# Reading One Face of a Thioredoxin Domain-Containing Protein with an Antibody Fv

What should a binder do with a lone arginine at the edge of a patch that is otherwise acidic and greasy? That is the puzzle set by this target, a thioredoxin domain-containing protein from Bacteroidota, and the binder that meets it is an antibody Fv, a heavy and a light variable domain.

Target sequence: MEEWMINILQVRYKRNSVRRFHYLIILCLIFTGCESPKSNITNSDLHQAWQASLRDGKPIFIDFYTDWCRPCKVMDREVYSQQEIGDYLSNYYHAVKFNPEETKGVEAFGETFELDDGLGVNTFIYFATQSQFRGYPTAVILSSEGELLWFHTGYLTKGELLLALKSHN

Starting design, heavy then light: VH: EVQLVESGAEVKKPGSSVKVSCKASGGLSNIPRLSWVRQAPGQGLEWMGGINPKSGTANYAQKFQGRVTITADRSTSTVYMELSGLRSEDTAVYYCARDAPPSKKNLSDLWGRGTLVTVSS VL: QSVLTQPPSASGTPGQRVTISCSGSSSKISFNLWYWYQQLPGTAPKLLIYRNDFRPSGVPDRFSGSKSGTSASLAISGLRSEDEADYYCATYNLVRRIWVFGGGTKLTVL

Backbone model:
Amino acid sequence: MEEWMINILQVRYKRNSVRRFHYLIILCLIFTGCESPKSNITNSDLHQAWQASLRDGKPIFIDFYTDWCRPCKVMDREVYSQQEIGDYLSNYYHAVKFNPEETKGVEAFGETFELDDGLGVNTFIYFATQSQFRGYPTAVILSSEGELLWFHTGYLTKGELLLALKSHN
Amino acid sequence: EVQLVESGAEVKKPGSSVKVSCKASGGLSNIPRLSWVRQAPGQGLEWMGGINPKSGTANYAQKFQGRVTITADRSTSTVYMELSGLRSEDTAVYYCARDAPPSKKNLSDLWGRGTLVTVSS
Amino acid sequence: QSVLTQPPSASGTPGQRVTISCSGSSSKISFNLWYWYQQLPGTAPKLLIYRNDFRPSGVPDRFSGSKSGTSASLAISGLRSEDEADYYCATYNLVRRIWVFGGGTKLTVL
Repeated sequence: MEEWMINILQVRYKRNSVRRFHYLIILCLIFTGCESPKSNITNSDLHQAWQASLRDGKPIFIDFYTDWCRPCKVMDREVYSQQEIGDYLSNYYHAVKFNPEETKGVEAFGETFELDDGLGVNTFIYFATQSQFRGYPTAVILSSEGELLWFHTGYLTKGELLLALKSHN
Repeated sequence: EVQLVESGAEVKKPGSSVKVSCKASGGLSNIPRLSWVRQAPGQGLEWMGGINPKSGTANYAQKFQGRVTITADRSTSTVYMELSGLRSEDTAVYYCARDAPPSKKNLSDLWGRGTLVTVSS
Repeated sequence: QSVLTQPPSASGTPGQRVTISCSGSSSKISFNLWYWYQQLPGTAPKLLIYRNDFRPSGVPDRFSGSKSGTSASLAISGLRSEDEADYYCATYNLVRRIWVFGGGTKLTVL
């Protein structure tokens, strides 16, 4: 069993709401237009986020993910979908979703970052983590000048993420 | 099973050129980058340059810029390294190698056995 | 020409822990990825550590890599006689997309 599945089960068990969550899933299926909650980070344009950060001085929050990353999908559903997280990001950060396996090129921080054929990823993820990238998900906070303020590899609970966001704005 | 098979040892005169081949027995499609690394007798490893065999784009160490040319022939699954203006200090074993880091499918590196090139009068 | 500096030799006795250092110039080196290779006499190099601290399949966990600033270290715990070899650090520069090898360290197992 994947570690992220165990964490989801613990969260629901802690909340004593397993049956209520089940009812919500069933109700959503009945009304065909209802889906699981989605990430509140909707911007994928790092260049735009960087330019906005230069204008107002707010730091940049980057969610590095891939389409095959199960913990990334769980985090989108259980953490990045939370209104408190979305509100805090929109107020204090320029938030970006970044898939380094599918991003061929981007200009940010006075550099051009390309997909490296040997590494199989856009080199921005190594720039952003000061070469400490290890796997997905990876969350990073950068200053408007590209200075690494904080990063984390792996799943983050809502509480852990919110603490990090409040500590680095 | 992928192997890198290099051409045989060569003896060359100063001022001439050498062209070493490296054939990928499993084809070039699983080799995002291939490098040439040399080692003079009793000396360390020295990166010369590399190529993306799919695009044909190569880059070189500054020391070898202008003397080395790396090319790929996808139809024969072979990469070539040509070194011109040979000097006695170019006597070395020349390795071809698939670049580390490996992708998820390629967790280990891959090296040829090396080609001895001797430059003597 | 080596931008990466390694001690030319190192030694240890069976069972000991040995570290081999590798240092480079400052500034842009922080965007490099660090690698370690083992070379037995008369053979091609073998990858021990990639991307700072990952081990390829088949490399024992007594080999470990670490990175600090512009430097890297290879540690070998539980030293064995078969570990006697030459060890090279290498970096891959993410901006220029070039490799640089260290000068190598000859490890003797006493």

Numbering runs sequentially along each chain as shown. The arginine is the target's Arg134, and in the starting design light Asp53 forms a salt bridge with it while light Phe54 packs against it. Nearby, the target offers acids (Glu114, Asp116, Asp117), greasy or aromatic surface (Leu119, Tyr126, Phe127) and the polar Ser131. Light Arg97 pairs with Glu114 and Asp116, and heavy Asn52 hydrogen-bonds to Asp117.

The structures are predicted, and every verdict on binding is drawn from how those modelled interfaces score; nothing here is measured. Each step makes its substitutions on the working design, meaning the best one so far.

## 1. Light Y92W

Light Tyr92 sits in CDR-L3, facing the target's acidic strand. What if this ring becomes the larger one of tryptophan?

Y92W is predicted to be strongly deleterious, so the working design stays as it is. Before the change, Tyr92 both hydrogen-bonds to the target's Asp116 and packs against it. With Trp92 the model settles on no trustworthy placement, so no new contacts can be read. A likely reason is size: tryptophan is bulkier than tyrosine, and a spot that fits one ring may not fit the other.

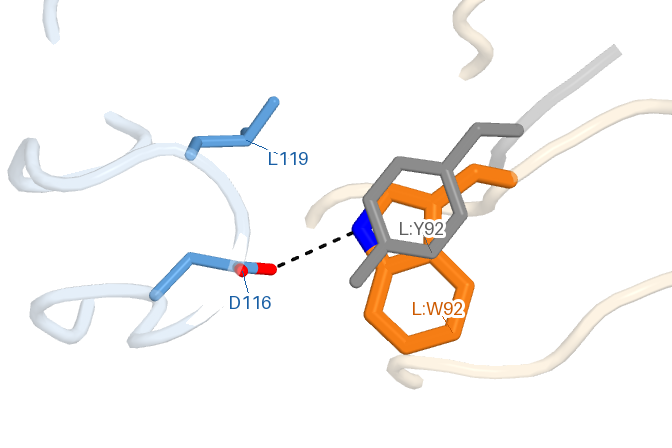
Light Y92W, with the old side chain in gray, the new one in orange and the target's Asp116 and Leu119 in blue. Only one of the repeated predictions is pictured each time, with dashes for its possible hydrogen bonds; some don't hold up in repeat predictions, and the text doesn't count them.

## 2. Light Y35T

Light Tyr35 lies at the end of CDR-L1. Does it matter if a small threonine takes its place?

It matters a great deal in the prediction: Y35T makes a far poorer predicted binder and is not carried forward. Tyr35 only grazes the target's Leu119, and Thr35 comes without a reliable pose, so the contacts do not account for so large a fall. Perhaps the big aromatic side chain helps hold the binder's own loops in shape, though the contacts alone cannot show that.

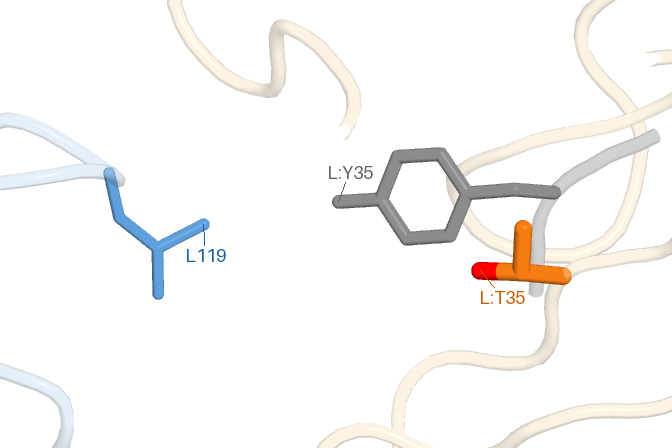
Light Y35T beside the target's Leu119.

## 3. Heavy P101K with light L33N

Now two substitutions arrive together. Heavy Pro101, in CDR-H3, becomes lysine, and light Leu33, in CDR-L1, becomes asparagine. Can polar side chains serve at these two positions?

Predicted affinity falls sharply for the pair, and the working design is unchanged. Heavy Pro101 packs against the target's Leu119, while light Leu33 packs against Leu119, Tyr126 and Ser131. Neither replacement is placed with confidence. The likely trouble is polarity, since lysine and asparagine are poorly suited to covering greasy surface, but the step cannot say which of the two does the harm.

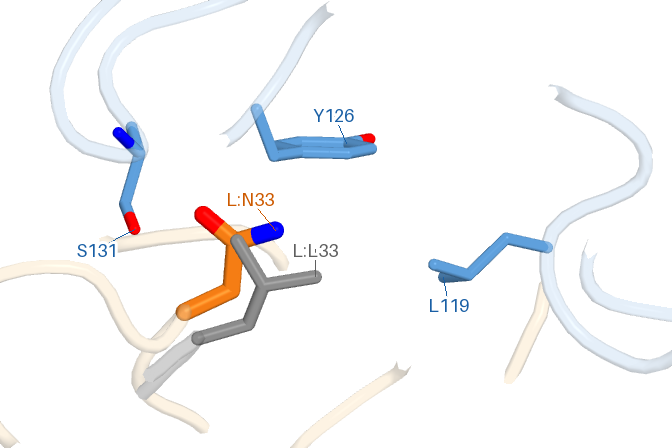
Light L33N, laid onto the earlier design's pose, with the target's Leu119, Tyr126 and Ser131.

## 4. Light Y35R

Back to light Tyr35. If a small side chain is one test of this position, what does a long, positively charged arginine do?

Y35R is predicted to be deleterious, again by a wide margin, and the working design keeps its tyrosine. The old residue makes only marginal contact with the target's Leu119, and Arg35 has no dependable pose. As with threonine, the lost contact is too small to explain the result. Both replacements lack an aromatic ring, which fits the idea that the ring has a supporting role.

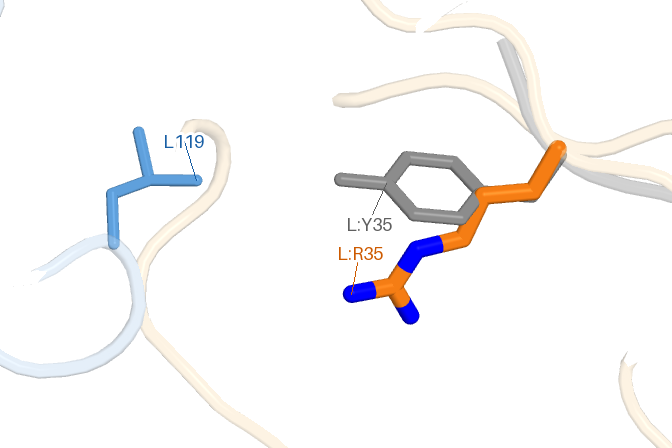
Light Y35R, laid onto the earlier design's pose, with the target's Leu119.

## 5. Light N32D

Light Asn32 also belongs to CDR-L1. Aspartate is nearly the same size but carries a negative charge. What does that charge do here?

N32D turns out a poorer predicted binder, and the substitution is dropped. Asn32 hydrogen-bonds to the target's Ser131 through its backbone, which both residues have, so the loss of a side-chain contact is not the explanation. Asp32 is not confidently positioned either. One possible reason is the added negative charge, which may be unwelcome against a target face that already carries several acids.

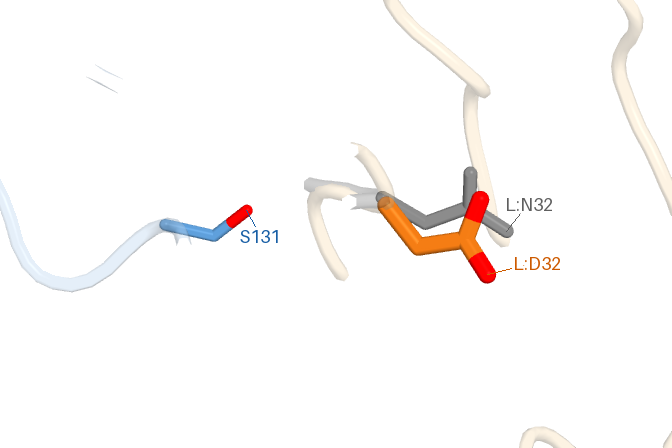
Light N32D beside the target's Ser131.

## 6. Light R97D

What if the charge is reversed where the binder meets the acids directly? Light Arg97, in CDR-L3, becomes aspartate.

Predicted affinity drops heavily with R97D, and the working design retains the arginine. Arg97 forms salt bridges with the target's Glu114 and Asp116. Asp97 cannot, and the model gives it no firm position. Charge is the natural inference: an acid facing two acids should repel where the arginine attracted.

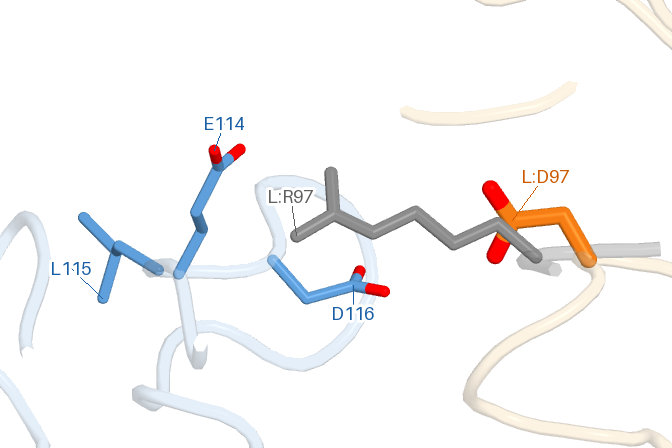
Light R97D with the target's Glu114, Leu115 and Asp116.

## 7. Heavy P101M

Heavy Pro101 returns, this time alone. What happens when the rigid proline gives way to a flexible, greasy methionine?

P101M is predicted to be beneficial and joins the working design. Yet the contacts look thinner: Pro101 packs against the target's Leu119, whereas Met101 just brushes Gly118. The listed contacts therefore do not explain the gain. It may come from relaxing the loop, since methionine lacks proline's constraining ring, but that remains a guess.

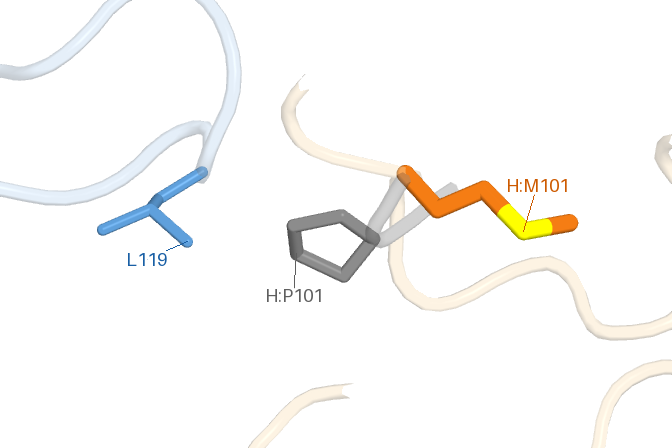
Heavy P101M beside the target's Leu119.

## 8. Light F31Y with light L94F

Two light-chain residues face the target's helix. Phe31, in CDR-L1, becomes tyrosine, and Leu94, in CDR-L3, becomes phenylalanine. How does the helix receive them?

The pair makes a better predicted binder, and both substitutions are carried forward. Tyr31 still packs against the target's Phe127. Phe94 keeps Leu94's contacts with Thr123 and Tyr126 and adds Phe127. Elsewhere, light Ser30 gains a hydrogen bond to Gln130, and light Asn52 and Lys67 each gain one to Ser131, while light Tyr92 loses its packing on Asp116. Wider aromatic cover of the helix plausibly helps, but the two changes cannot be credited separately.

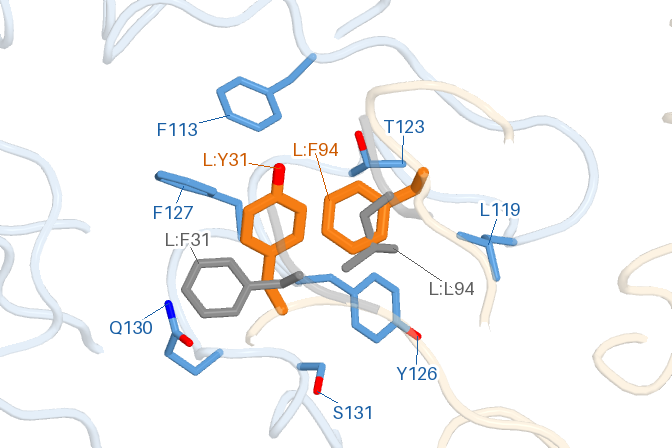
Light L94F and F31Y with the target's Phe113, Leu119, Thr123, Tyr126, Phe127, Gln130 and Ser131.

## 9. Light Y35V with light R51I

Light Tyr35 comes up again, now changed to valine, together with light Arg51 in CDR-L2, which becomes isoleucine. Would two greasy side chains suit this part of the interface?

The combination is predicted to be markedly deleterious, and the working design does not change. Before it, Tyr35 barely reaches the target's Leu119, while Arg51 packs against that same leucine. Neither Val35 nor Ile51 has a credible pose. Losing arginine's long reach may contribute, as may losing the ring at position 35, but the pair does not separate them.

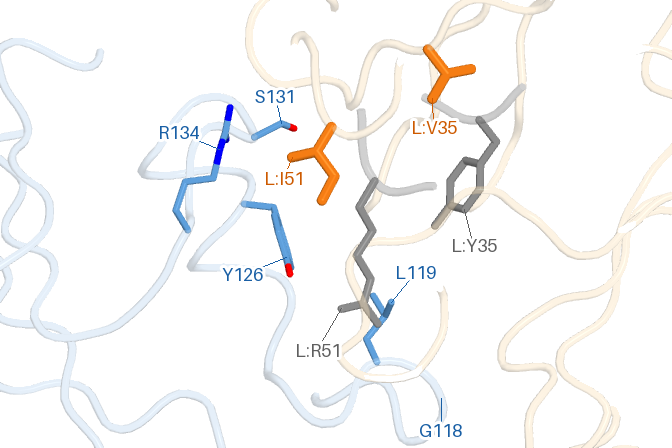
Light R51I and Y35V with the target's Gly118, Leu119, Tyr126, Ser131 and Arg134.

## 10. Light F94I

Light position 94 now holds phenylalanine. Does the helix need that ring, or will a compact, branched isoleucine do?

F94I is a better predicted binder, and isoleucine enters the working design. Ile94 still packs against the target's Thr123, Tyr126 and Phe127, and its backbone gains a hydrogen bond to Thr123. Light Tyr92 also picks up packing on Leu119, while light Val95 gives up its packing on Phe113. A plausible reading is that the smaller side chain stays greasy enough to cover the helix while leaving room for that backbone bond.

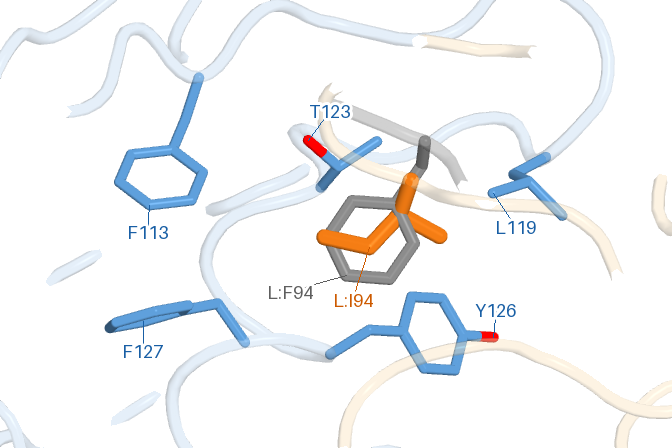
Light F94I with the target's Phe113, Leu119, Thr123, Tyr126 and Phe127.

## 11. Light Y31Q

Light position 31 is now tyrosine. Could glutamine, polar and without a ring, stand in for it?

With Y31Q predicted affinity falls, and the tyrosine stays. Tyr31 packs against both Phe127 and Gln130 of the target; Gln31 still packs against Phe127 but no longer against Gln130. The probable cause is the missing aromatic ring, which offers a broad surface that glutamine's slimmer side chain cannot match.

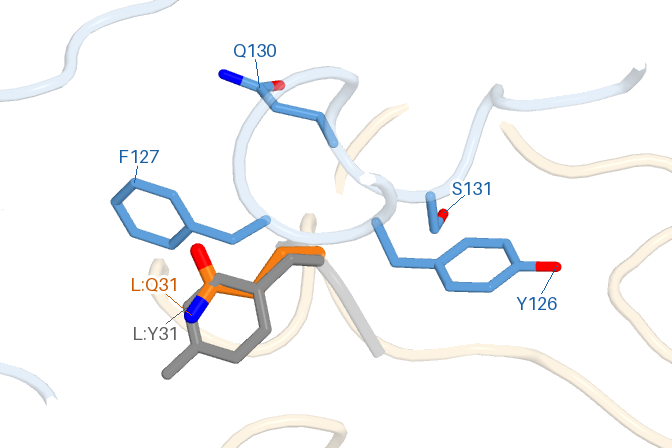
Light Y31Q with the target's Tyr126, Phe127, Gln130 and Ser131.

## 12. Heavy R33V with heavy P102S

Two heavy-chain residues change at once. Arg33, in CDR-H1, becomes valine, and Pro102, in CDR-H3, becomes serine. What does the exchange bring?

It is predicted to be beneficial, and the working design takes up both. Arg33 has no steady contact with the target, whereas Val33 packs against Asp117. Ser102 gives up proline's packing on Gly118 and Leu119 but forms a backbone-to-backbone hydrogen bond with Gly118. Removing proline's ring may free the loop to make that bond, though the step leaves open how much each substitution contributes.

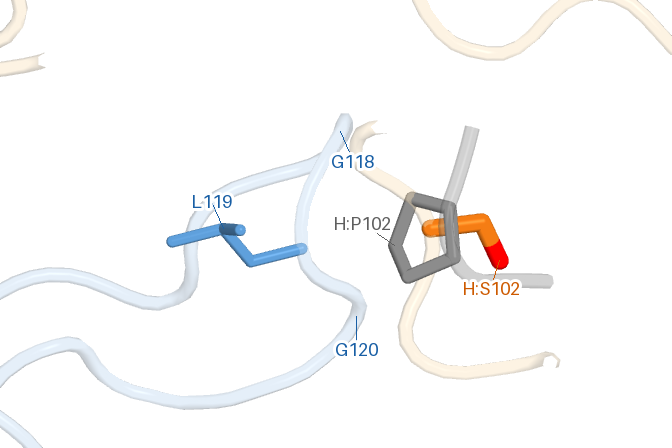
Heavy P102S with the target's Gly118, Leu119 and Gly120.

## 13. Light V95I

Light Val95 sits in CDR-L3, next to the isoleucine at 94. Does one more carbon, as in isoleucine, make a difference here?

V95I is predicted to be neutral, so the working design keeps valine. Val95 packs against the target's Glu111; Ile95 holds that contact and adds packing on Phe113. The extra contact brings no predicted gain, perhaps because the two side chains are so alike in character.

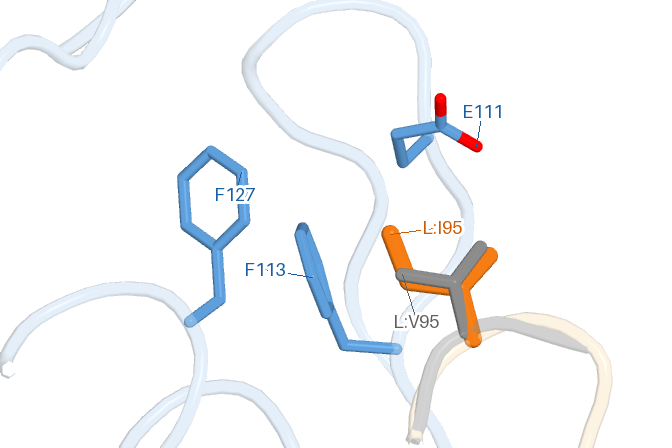
Light V95I with the target's Glu111, Phe113 and Phe127.

## 14. Heavy S55K

Heavy Ser55, in CDR-H2, is small and uncharged. What does a long, positively charged lysine do in its place?

The prediction barely moves: S55K is neutral, and the serine remains. Ser55 has no steady contact with the target, while Lys55 packs against Asp117 and forms a salt bridge with it. A new charge pair can cost as much in lost water contacts as it returns, which may be why this one earns nothing visible.

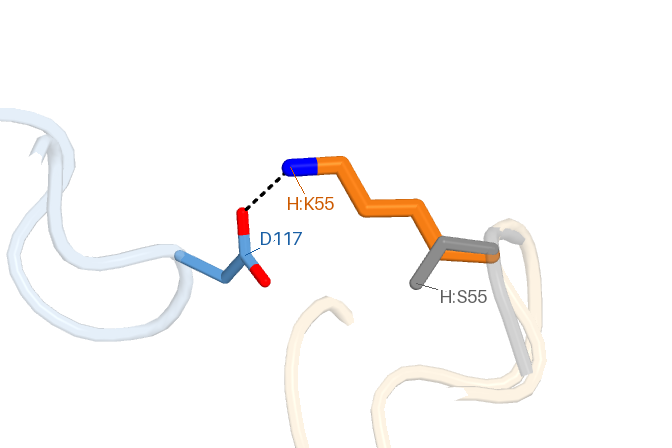
Heavy S55K beside the target's Asp117.

## 15. Heavy S103R with light I94M

Here heavy Ser103, in CDR-H3, becomes arginine and light Ile94, in CDR-L3, becomes methionine. Can the interface absorb both?

Together they make a far poorer predicted binder, and neither is kept. Ser103 forms a backbone-to-backbone hydrogen bond with the target's Leu119, and its side chain makes another to that residue's backbone; Arg103 has no steady contact. Met94 packs against Leu119, Thr123 and Tyr126, but loses Phe127 and the backbone bond to Thr123. Heavy Ser102 gains contacts with Gly118 and Leu119, while heavy Val33 loses Asp117, light Arg51 its bond to Tyr126 and light Tyr92 its packing on Asp116. Arginine's bulk may be what costs the contacts with Leu119, but the pair does not isolate it.

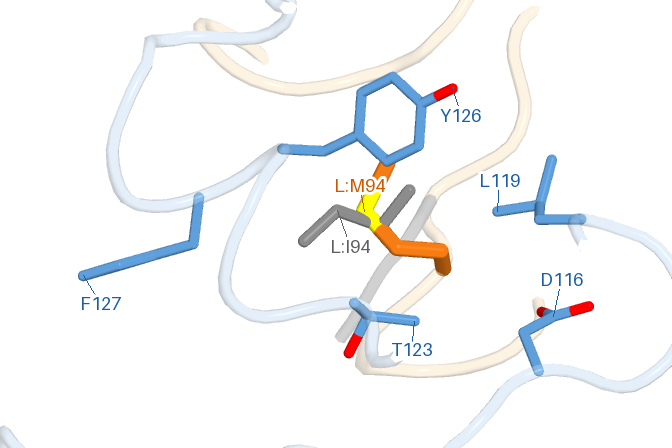
Light I94M with the target's Asp116, Leu119, Thr123, Tyr126 and Phe127.

## What this target wants from a binder

The overall best is the working design reached at step 12. It carries heavy R33V, P101M and P102S, and light F31Y and L94I, the last reached by way of phenylalanine. It is predicted to be a far better binder than the start.

Final design, heavy then light: VH: EVQLVESGAEVKKPGSSVKVSCKASGGLSNIPVLSWVRQAPGQGLEWMGGINPKSGTANYAQKFQGRVTITADRSTSTVYMELSGLRSEDTAVYYCARDAMSSKKNLSDLWGRGTLVTVSS VL: QSVLTQPPSASGTPGQRVTISCSGSSSKISYNLWYWYQQLPGTAPKLLIYRNDFRPSGVPDRFSGSKSGTSASLAISGLRSEDEADYYCATYNIVRRIWVFGGGTKLTVL

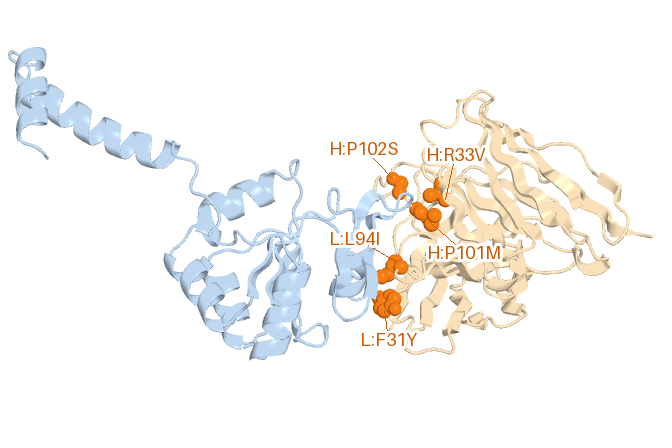
The whole final complex, with the target in pale blue, the binder in pale orange and the side chains that differ from the start as orange spheres.

The predictions favor matching each part of this surface in kind. Against the acids Glu114 and Asp116, they favor arginine at light 97 and tyrosine at light 92; an acid at the first, or tryptophan at the second, is best avoided. Against the helix, they favor tyrosine over glutamine at light 31 and a compact greasy residue at light 94, where isoleucine improves on phenylalanine. Methionine there looks doubtful, but it was tried only alongside another change.

Light 35 should stay tyrosine, since every replacement tried fares badly, although valine was tested only in a pair. Light 32 is predicted to prefer asparagine to aspartate. Keeping leucine at light 33, arginine at light 51 and serine at heavy 103 is prudent, though the evidence for each comes from paired substitutions. Near Gly118, methionine at heavy 101 is favored over proline; serine at heavy 102 and valine at heavy 33 are favored only as a pair.

Light 95 accepts valine or isoleucine alike, and heavy 55 gains nothing from lysine, a reminder that an added contact is not always an added benefit. As for Arg134, light Asp53 and Phe54 still hold it in the final model. Neither was varied, so leaving them alone is a sensible default rather than a tested lesson.